The target was the glutamine amidotransferase type-2 domain-containing protein from Methanocella.

Target sequence: MCELFGFSGIREAGVEDGLRSFAEHSDRNPHGWGLAYYGSGVPVIKKKAIEARKSPEYYHAIRLARSDIIITHIRHASCGKINEANCHPFYQPYLGKHWAFAHNGHVDGVARHPRTQGETDSESVFNVLLDNVGRYRHLDNGTSYNGIARGVASLFDDYEFGRQVGLNFVMSDGNAIYTFNHHTDKPMFYAYEDHGVTVSTQKLDGYEWEPMPADRLLLLKKGHICEISDKI

Starting minibinder sequence: MSSRFEKMREKAEDIAREIEEVRRAIRSGSMSDDELIKLLYSLQRRLFRLLVQSDEIEDASDEERRAFRRFLRESLRAIREIMELI

The two are predicted to dock like this:
């Protein structure tokens, strides 16, 4: 079971203390880490297939990560390959934007999407969501919120999910964060602080955590939650 | 006495009045941006709790639930608009 972290800032900020705590609470997730942070709509993505809290590269990366959009994932590989390519976040340029996506869960039977570089179901899920961003962009103005919500609905219509966690994700185009959780055992939480809103699968020290509403797409932009969908 | 749904509506109406107090505070300059942001976060958190609880209302019709959710979403939109001003 992996760990997810997302930060939307009112302005560019660092979240080093939070990301130290994130790694220290991830002792059961020794198989890799990944970090994306945006500057001028383009993410810097750093990842290594080693335990985060034993990785000097992780602690160096979280010091450098200053942004209004930061996404972090810490991996537990139960049966898959331990390599950098299977670390989240995944990256995809699409419709003039630079997308990053991190996911916990399993989606049974999803076909390998033509845009994937690897073979994980998570990368195919990401690209299904992007297809819907494109298909339904006429419903959106300035964000991709409705397209992503339609993509989540189509995943529920077409596929089966893992029993404990199926579709927990944090996704961004550099303008906003889109986040969703669908689970039985592994909730996500949100909290806000002086300069933004954070979502996490771990209740990190120093935050006032609230349960993230399940089965609802949230849009995070400029340090606040802008939209929350109906239950999908 | 009061149904659960009636109590939830009352809370939502209180939040709407508090949003109007925030608008007045902005016009008068009586609160700092930091004070305003903290208050707006608190109001948003309360609205999210009501929205989630609305899934479990048994003493309201489908039409009443939809109207209530629309009211909550209008309040969330107002908060978003205020946050974009400051």
């Amino acid at each position: 079971m992996c760990e997810l972290f997302g930060f939307s800032g009112i302005r560019e900020a660092g979240v080093e203390d939070g990301l130290r705590s994130f790694a220290e609470h991830s002792d059961r997730n020794p198989h890799g880490w990944g970090l994306a942070y945006y500057g001028s709509g383009v993410p810097v993505i750093k990842k290594k297939a080693i335990e985060a809290r034993k990785s000097p590269e992780y602690y160096h990366a979280i010091r450098l990560a200053r942004s209004d959009i930061i996404i972090t994932h810490i991996r537990h590989a139960s049966c898959g390959k331990i390599n950098e390519a299977n670390c989240h976040p995944f990256y995809q340029p699409y419709l003039g934007k630079h997308w990053a996506f991190a996911h916990n869960g399993h989606v049974d039977g999803v076909a390998r999407h033509p845009r994937t570089q690897g073979e994980t179901d998570s990368e195919s899920v990401f690209n299904v969501l992007l297809d819907n961003v494109g298909r339904y962009r006429h419903l959106d103005n300035g964000t991709s919120y409705n397209g992503i919500a339609r993509g989540v609905a189509s995943l529920f219509d077409d596929y089966e999910f893992g029993r404990q966690v199926g579709l927990n994700f944090v996704m961004s185009d550099g303008n906003a964060i889109y986040t969703f959780n669908h689970h039985t055992d592994k909730p996500m939480f949100y909290a806000y602080e002086d300069h933004g809103v954070t979502v996490s699968t771990q209740k990190l020290d120093g935050y006032e955590w609230e349960p993230m509403p399940a089965d609802r797409l949230l849009l995070l932009k400029k340090g606040h939650i802008c939209e929350i969908s109906d239950k999908i | 006495m009061s149904s659960r749904f009636e109590k939830m509506r009352e809370k939502a109406e209180d939040i709407a009045r508090e949003i109007e107090e925030v608008r007045r505070a902005i016009r008068s300059g009586s609160m700092s941006d930091d004070e305003l942001i903290k208050l707006l976060y608190s109001l948003q958190r309360r609205l999210f709790r009501l929205l989630v609880q609305s899934d479990e209302i048994e003493d309201a019709s489908d039409e009443e639930r939809r109207a209530f959710r629309r009211f909550l979403r209008e309040s969330l939109r107002a908060i978003r608009e205020i946050m974009e001003l400051i």

All structures and binding effects described here were computed, and only experiments could confirm them.

## Trial 1: Tyr41Ser and Arg80Gln

Mutating the starting binder with Tyr41Ser and Arg80Gln weakened predicted binding. Tyr41 had rested against the target's Tyr192 and hydrogen-bonded to its Gly223 backbone, whereas the small serine only grazed target Ile10 and His224. Gln80 still touched target Cys226 but lacked arginine's hydrogen bond to that backbone and its salt bridge with target Glu227. The binder also shifted, and the cost could not be assigned to either mutation alone.

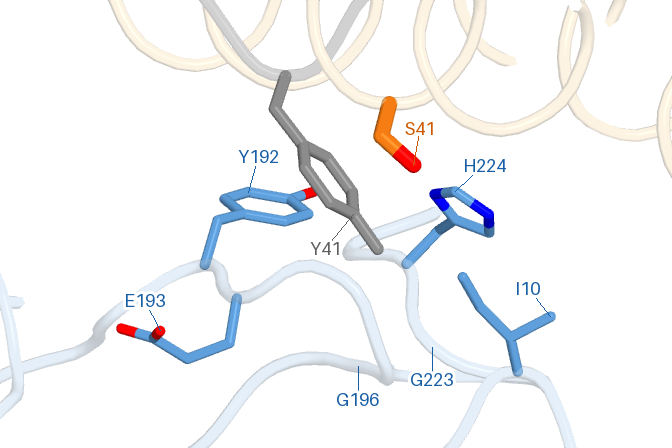
Tyr41Ser, with the old side chain gray, the new one orange and target residues, including Tyr192, Gly223 and His224, blue. Dashes in these pictures mark polar contacts in a single prediction; some don't hold up in repeat predictions, and the text doesn't count them.

## Trial 2: Asp55Ser and Met83Phe

With Asp55Ser and Met83Phe, predicted binding was much weaker than for the starting design. Asp55 had formed a salt bridge with the target's Arg216, and Met83 had lain against its His224. The variant could not be placed reliably on the target, so either the lost charge pair or the bulkier ring could have been responsible.

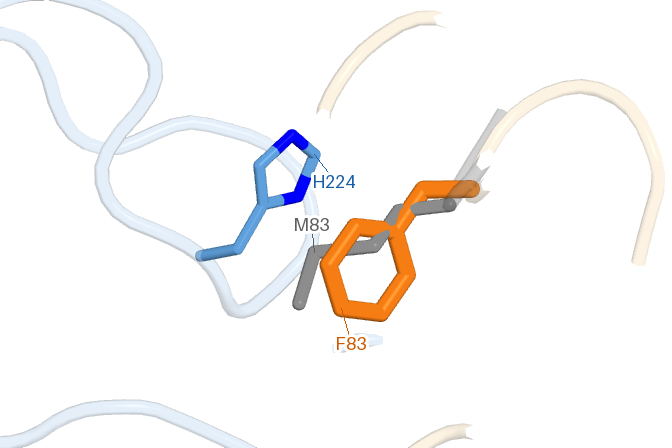
Met83Phe beside target His224, with the variant laid onto the earlier design's pose.

## Trial 3: Tyr41Asn and Arg80Leu

Tyr41Asn and Arg80Leu left predicted binding about the same, and the starting design was retained. Asn41 kept contact with target Tyr192, and Leu80 with target Cys226, although both backbone hydrogen bonds and the salt bridge to target Glu227 disappeared. Those polar links therefore seemed dispensable. Compared with trial 1, this suggested that reaching Tyr192 from binder position 41 mattered more, though the variants also differed at position 80.

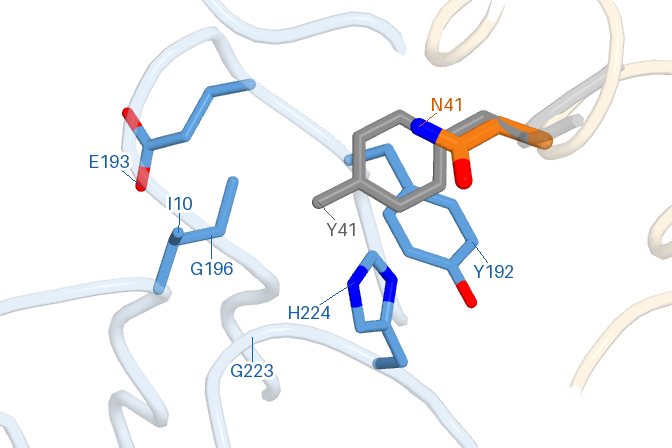
Tyr41Asn among target residues including Tyr192, Gly196 and Gly223.

## Trial 4: Phe48Val

The single mutation Phe48Val made predicted binding much stronger, and this variant became the best design so far. From the binder's second helix, phenylalanine had contacted the target's Tyr190, Ile225 and Ile228. Valine kept Tyr190 and Ile228 and exchanged Ile225 for Pro213 in a target loop, while binder Arg45 gained contact with target Tyr192. The compact, branched side chain probably fitted this hydrophobic patch better and let the helix settle against it.

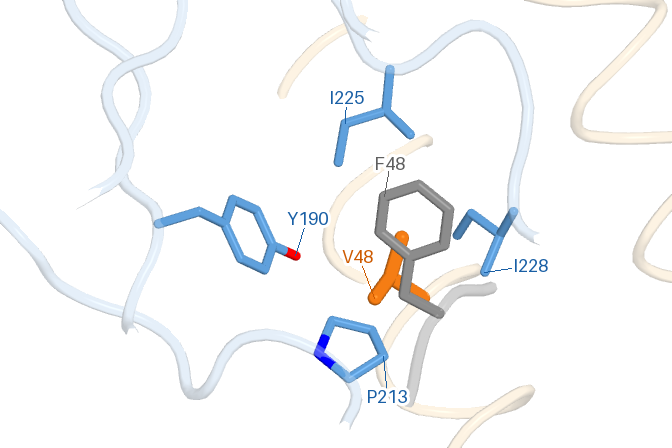
Phe48Val with target Tyr190, Pro213, Ile225 and Ile228.

## Trial 5: Arg45Lys and Val48Gln

Introducing Arg45Lys and Val48Gln into the Val48 design greatly weakened predicted binding. Lys45 still lay against the target's Tyr192 and Glu210, but its salt bridge moved from Glu210 to Glu208. Gln48 hydrogen-bonded to target Tyr190 and Tyr192 and lost Pro213, while binder Tyr41 lost contacts with target Gly196 and Gly223. The new bonds may not have repaid the cost of stripping water from an amide, although the lysine could also have contributed.

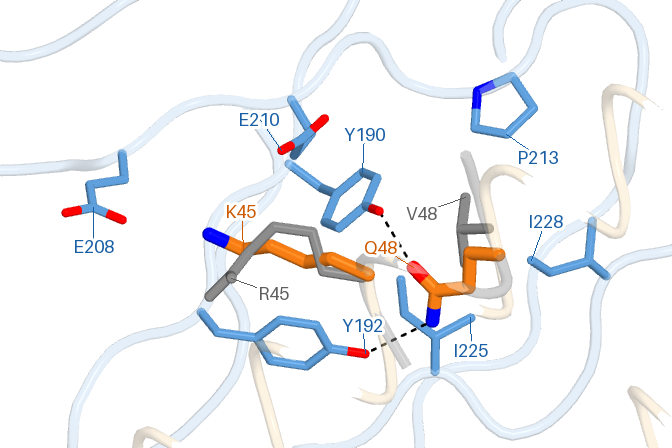
Val48Gln and Arg45Lys with target Tyr190, Tyr192, Glu208, Glu210 and Pro213.

## Trial 6: Asp55Arg and Leu76Ile

Asp55Arg together with Leu76Ile gave far weaker predicted binding than the best design so far. Asp55 had paired with the target's positively charged Arg216 and Lys231. The variant adopted a different pose, in which Arg55 paired with target Asp194 instead. Ile76 made no lasting contact, whereas leucine had touched target Ile228. Charge repulsion at the original site plausibly drove the rearrangement, but the two mutations were not separated.

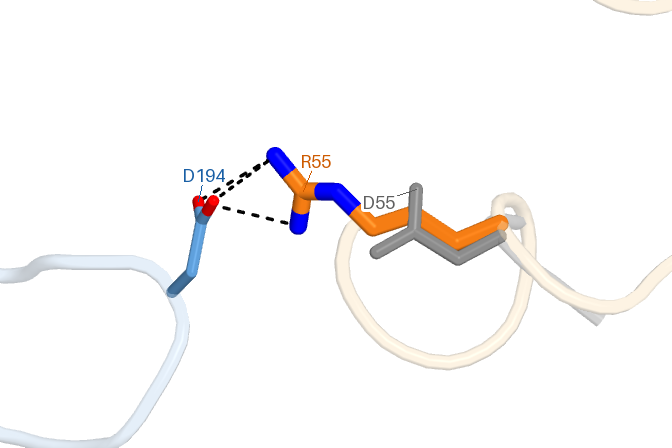
Asp55Arg and target Asp194, with the old binder laid onto the new pose.

## Trial 7: Leu76Tyr

After Leu76Tyr, in the binder's third helix, predicted binding was weaker. Tyrosine preserved leucine's contact with target Ile228 and also reached Ile225, hydrogen-bonding to its backbone. Elsewhere, binder Tyr41 stopped packing against target Gly223. The added contacts did not explain the decline, though the larger ring may have disturbed the fit of the neighbouring helix.

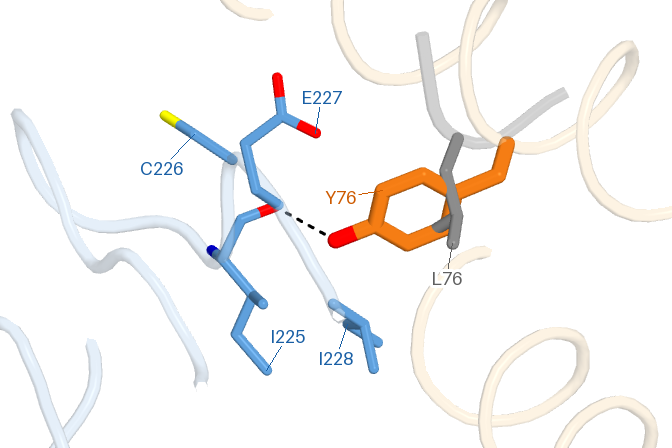
Leu76Tyr alongside target Ile225, Cys226, Glu227 and Ile228.

## Trial 8: Ile37Thr and Gln44Arg

The pair Ile37Thr and Gln44Arg sharply weakened predicted binding. Ile37 had made a hydrophobic contact with target Ile10. Gln44 had nestled against the target's Tyr192 and Ile225, hydrogen-bonding to the former and to the backbone of the latter. No dependable model of the new complex emerged. Arginine may have been too long for glutamine's niche, or threonine too small and polar to partner Ile10.

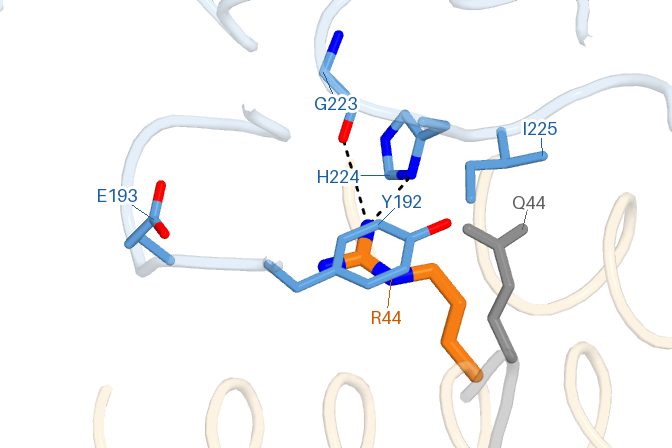
Gln44Arg near target Tyr192, His224 and Ile225.

## Trial 9: Tyr41Leu and Asp55Asn

When Tyr41Leu was combined with Asp55Asn, predicted binding became much weaker. Tyr41 had touched target Tyr192 and hydrogen-bonded to the backbones of target Gly196 and Gly223, bonds that a leucine side chain cannot make. Asparagine kept the shape of Asp55 but removed the charge that attracted target Arg216 and Lys231. The variant's position on the target was uncertain, and either loss could have mattered.

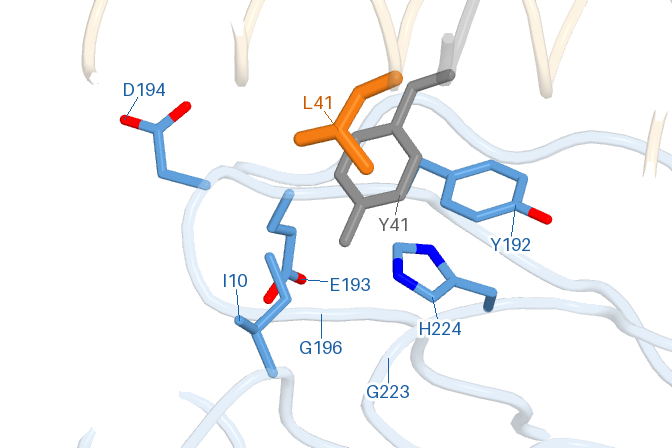
Tyr41Leu near target Tyr192, Gly196 and Gly223.

## Trial 10: Asp55Tyr

Asp55Tyr on its own produced much weaker predicted binding. A bulky neutral ring replaced the carboxylate that had bridged to target Arg216 and Lys231, and no convincing bound arrangement was found. This time the effect belonged to position 55 alone. Since variants with serine, arginine and asparagine there had also fared badly, a need for negative charge was the simplest shared explanation.

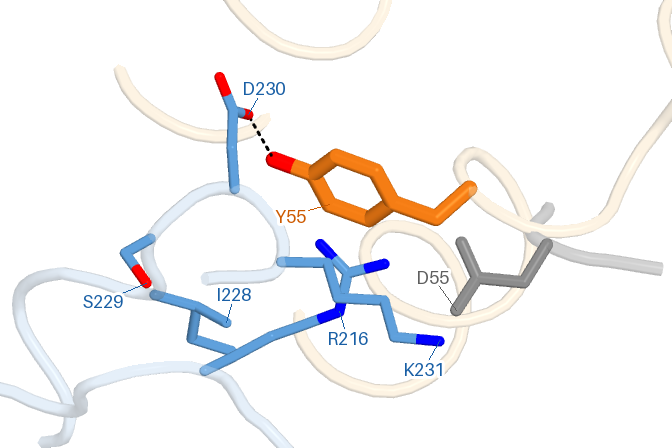
Asp55Tyr with target Arg216, Asp230 and Lys231.

## Trial 11: Arg69Trp and Met83Phe

Arg69Trp and Met83Phe strengthened predicted binding, and both joined Val48 in the best design so far. Arg69 had sat near the like charge of target Arg216, whereas tryptophan lay against target Ile228 and hydrogen-bonded to Asp230. Phe83 touched target His224, as methionine had. Binder Leu51 gained contact with target Pro213 and Arg216, and binder Leu76 with target Glu227. Binder Val48 and Arg73 lost their links to target Ile228, and Arg73 no longer lay near Arg216.

Reduced repulsion and new packing were plausible causes, though neither mutation was tested alone. The tolerance of Phe83 here also pointed to Asp55Ser as the likelier problem in trial 2.

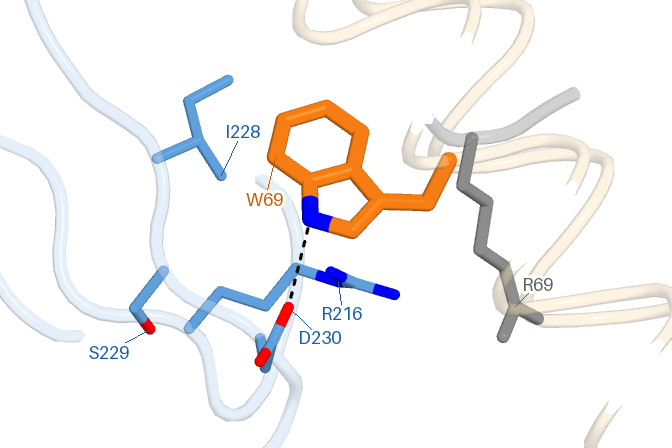
Arg69Trp with target Arg216, Ile228, Ser229 and Asp230.

## Trial 12: Val52Ile

Val52Ile made no appreciable difference to predicted binding and was not kept. The longer side chain retained target Pro213 and extended to Pro211. Binder Arg45 gained contact with target Tyr190, while binder Gln44 stopped packing against target Ile225. The loop apparently had room for an extra carbon but offered no net reward for it.

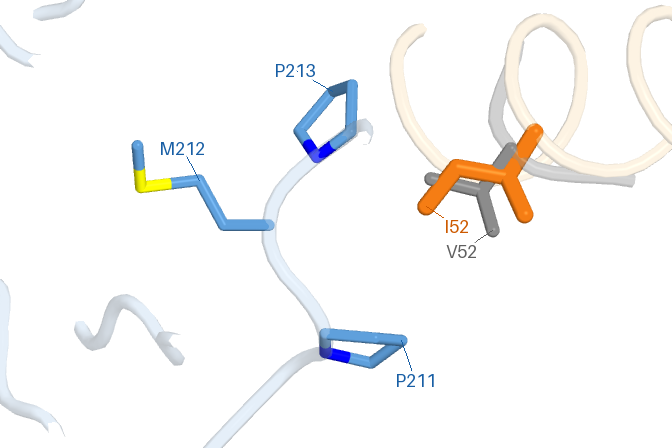
Val52Ile beside target Pro211, Met212 and Pro213.

## Trial 13: Arg77Tyr

With Arg77Tyr, predicted binding was essentially unchanged, so arginine stayed. Arg77 had no persistent partner on the target, whereas tyrosine leaned on target Glu227 and hydrogen-bonded to it. A bond to a carboxylate often merely replaces one with water, which may be why this one added little.

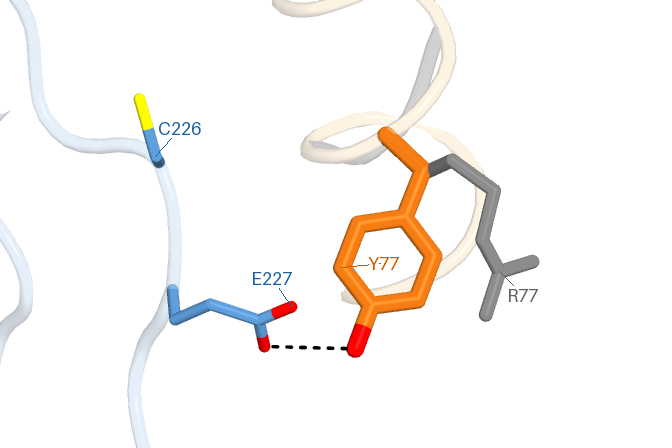
Arg77Tyr beside target Cys226 and Glu227.

## Trial 14: Arg73Gln and Arg77Tyr

Combining Arg73Gln with Arg77Tyr left predicted binding level with the best design so far, and neither was adopted. Gln73 gave up arginine's salt bridge to target Asp230 and only brushed Ile228, while Tyr77 again bonded to target Glu227. Binder Arg70 took over the pairing with Asp230, possibly compensating for its neighbour.

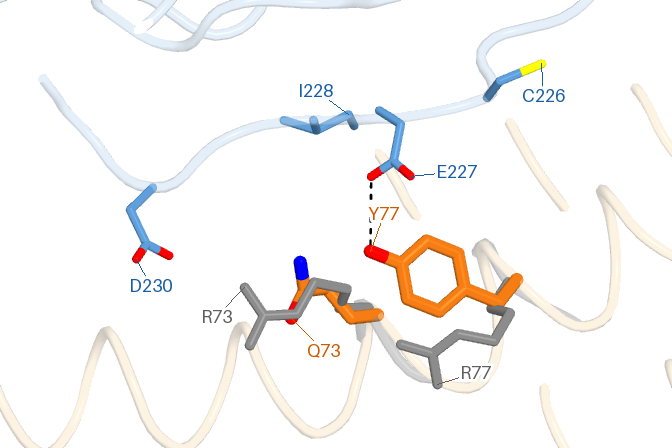
Arg77Tyr and Arg73Gln with target Glu227, Ile228 and Asp230.

## Trial 15: Gln53Glu and Arg80Ser

Gln53Glu and Arg80Ser yielded about the same predicted binding and were not carried forward. Neither residue at binder position 53 engaged the target consistently. Ser80 replaced arginine's contacts with target Cys226 and Glu227 by a hydrogen bond to target His224. As in trial 3, the salt bridge from position 80 appeared to contribute little.

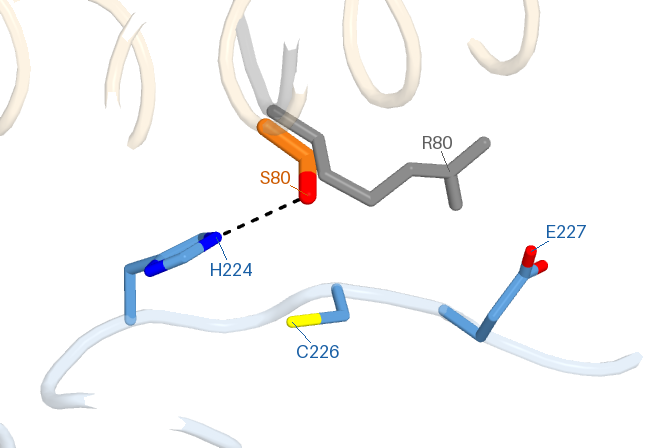
Arg80Ser with target His224, Cys226 and Glu227.

## Trial 16: Val52Ile and Arg77Tyr

Pairing Val52Ile with Arg77Tyr scarcely altered predicted binding, and the best design so far stood. Ile52 again reached target Pro211, and Tyr77 bonded to target Glu227. Binder Trp69 exchanged its hydrogen bond with target Asp230 for a packing contact. Two individually neutral mutations thus remained neutral together.

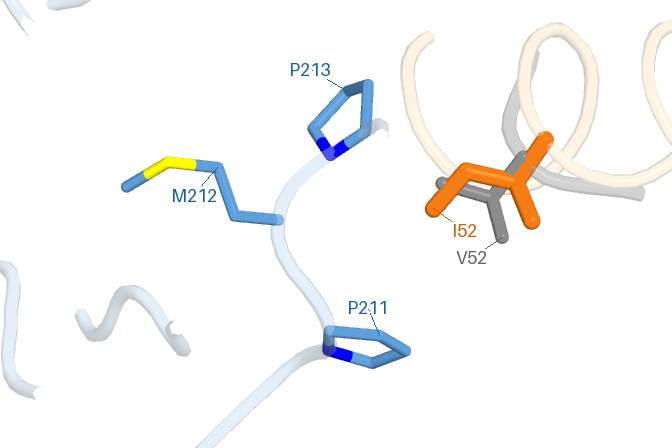
Val52Ile next to target Pro211, Met212 and Pro213.

## Trial 17: Arg80Ser

Arg80Ser alone left predicted binding much as it was, and arginine was retained. Serine again hydrogen-bonded to target His224 in place of the contacts with Cys226 and Glu227. Binder Arg77 picked up the salt bridge to Glu227, and binder Arg73 bonded to the backbone of target Ile228. Nearby arginines seemed able to cover for the missing one.

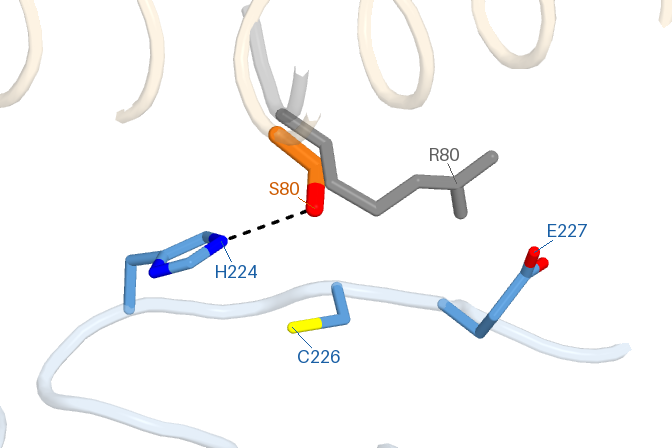
Arg80Ser next to target His224, Cys226 and Glu227.

## The final design and the target's preferences

The best design overall carried Phe48Val, Arg69Trp and Met83Phe. Its interface was modelled with confidence, and its predicted binding was much stronger than that of the starting design.

Final sequence: MSSRFEKMREKAEDIAREIEEVRRAIRSGSMSDDELIKLLYSLQRRLVRLLVQSDEIEDASDEERRAFWRFLRESLRAIREIFELI

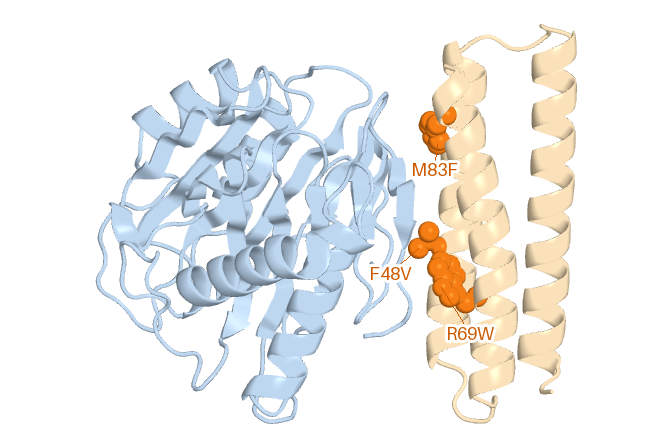
The whole final complex, with the target pale blue, the binder pale orange and the side chains that differ from the start as orange spheres.

The predictions most clearly favored two features of the binder's second helix: a compact hydrophobic residue at position 48, against target Tyr190 and Pro213, and aspartate at position 55, facing target Arg216 and Lys231. They also supported keeping binder Ile37, Tyr41, Gln44 and Arg45, the last three gathered around target Tyr192, although that evidence came from paired mutations and Asn41 was tolerated. On the third helix, they favored leucine at position 76 and the combination of Trp69 and Phe83, against target Ile228 and His224 respectively.

The predictions disfavored replacing Asp55, placing a large ring at binder position 48 or 76, and probably putting a polar group at 48 or a positive charge near target Arg216. Binder positions 52, 53, 73, 77 and 80 accepted the substitutions tried without benefit, suggesting that fit at the hydrophobic patch and matching charge beside it counted for more than additional contacts.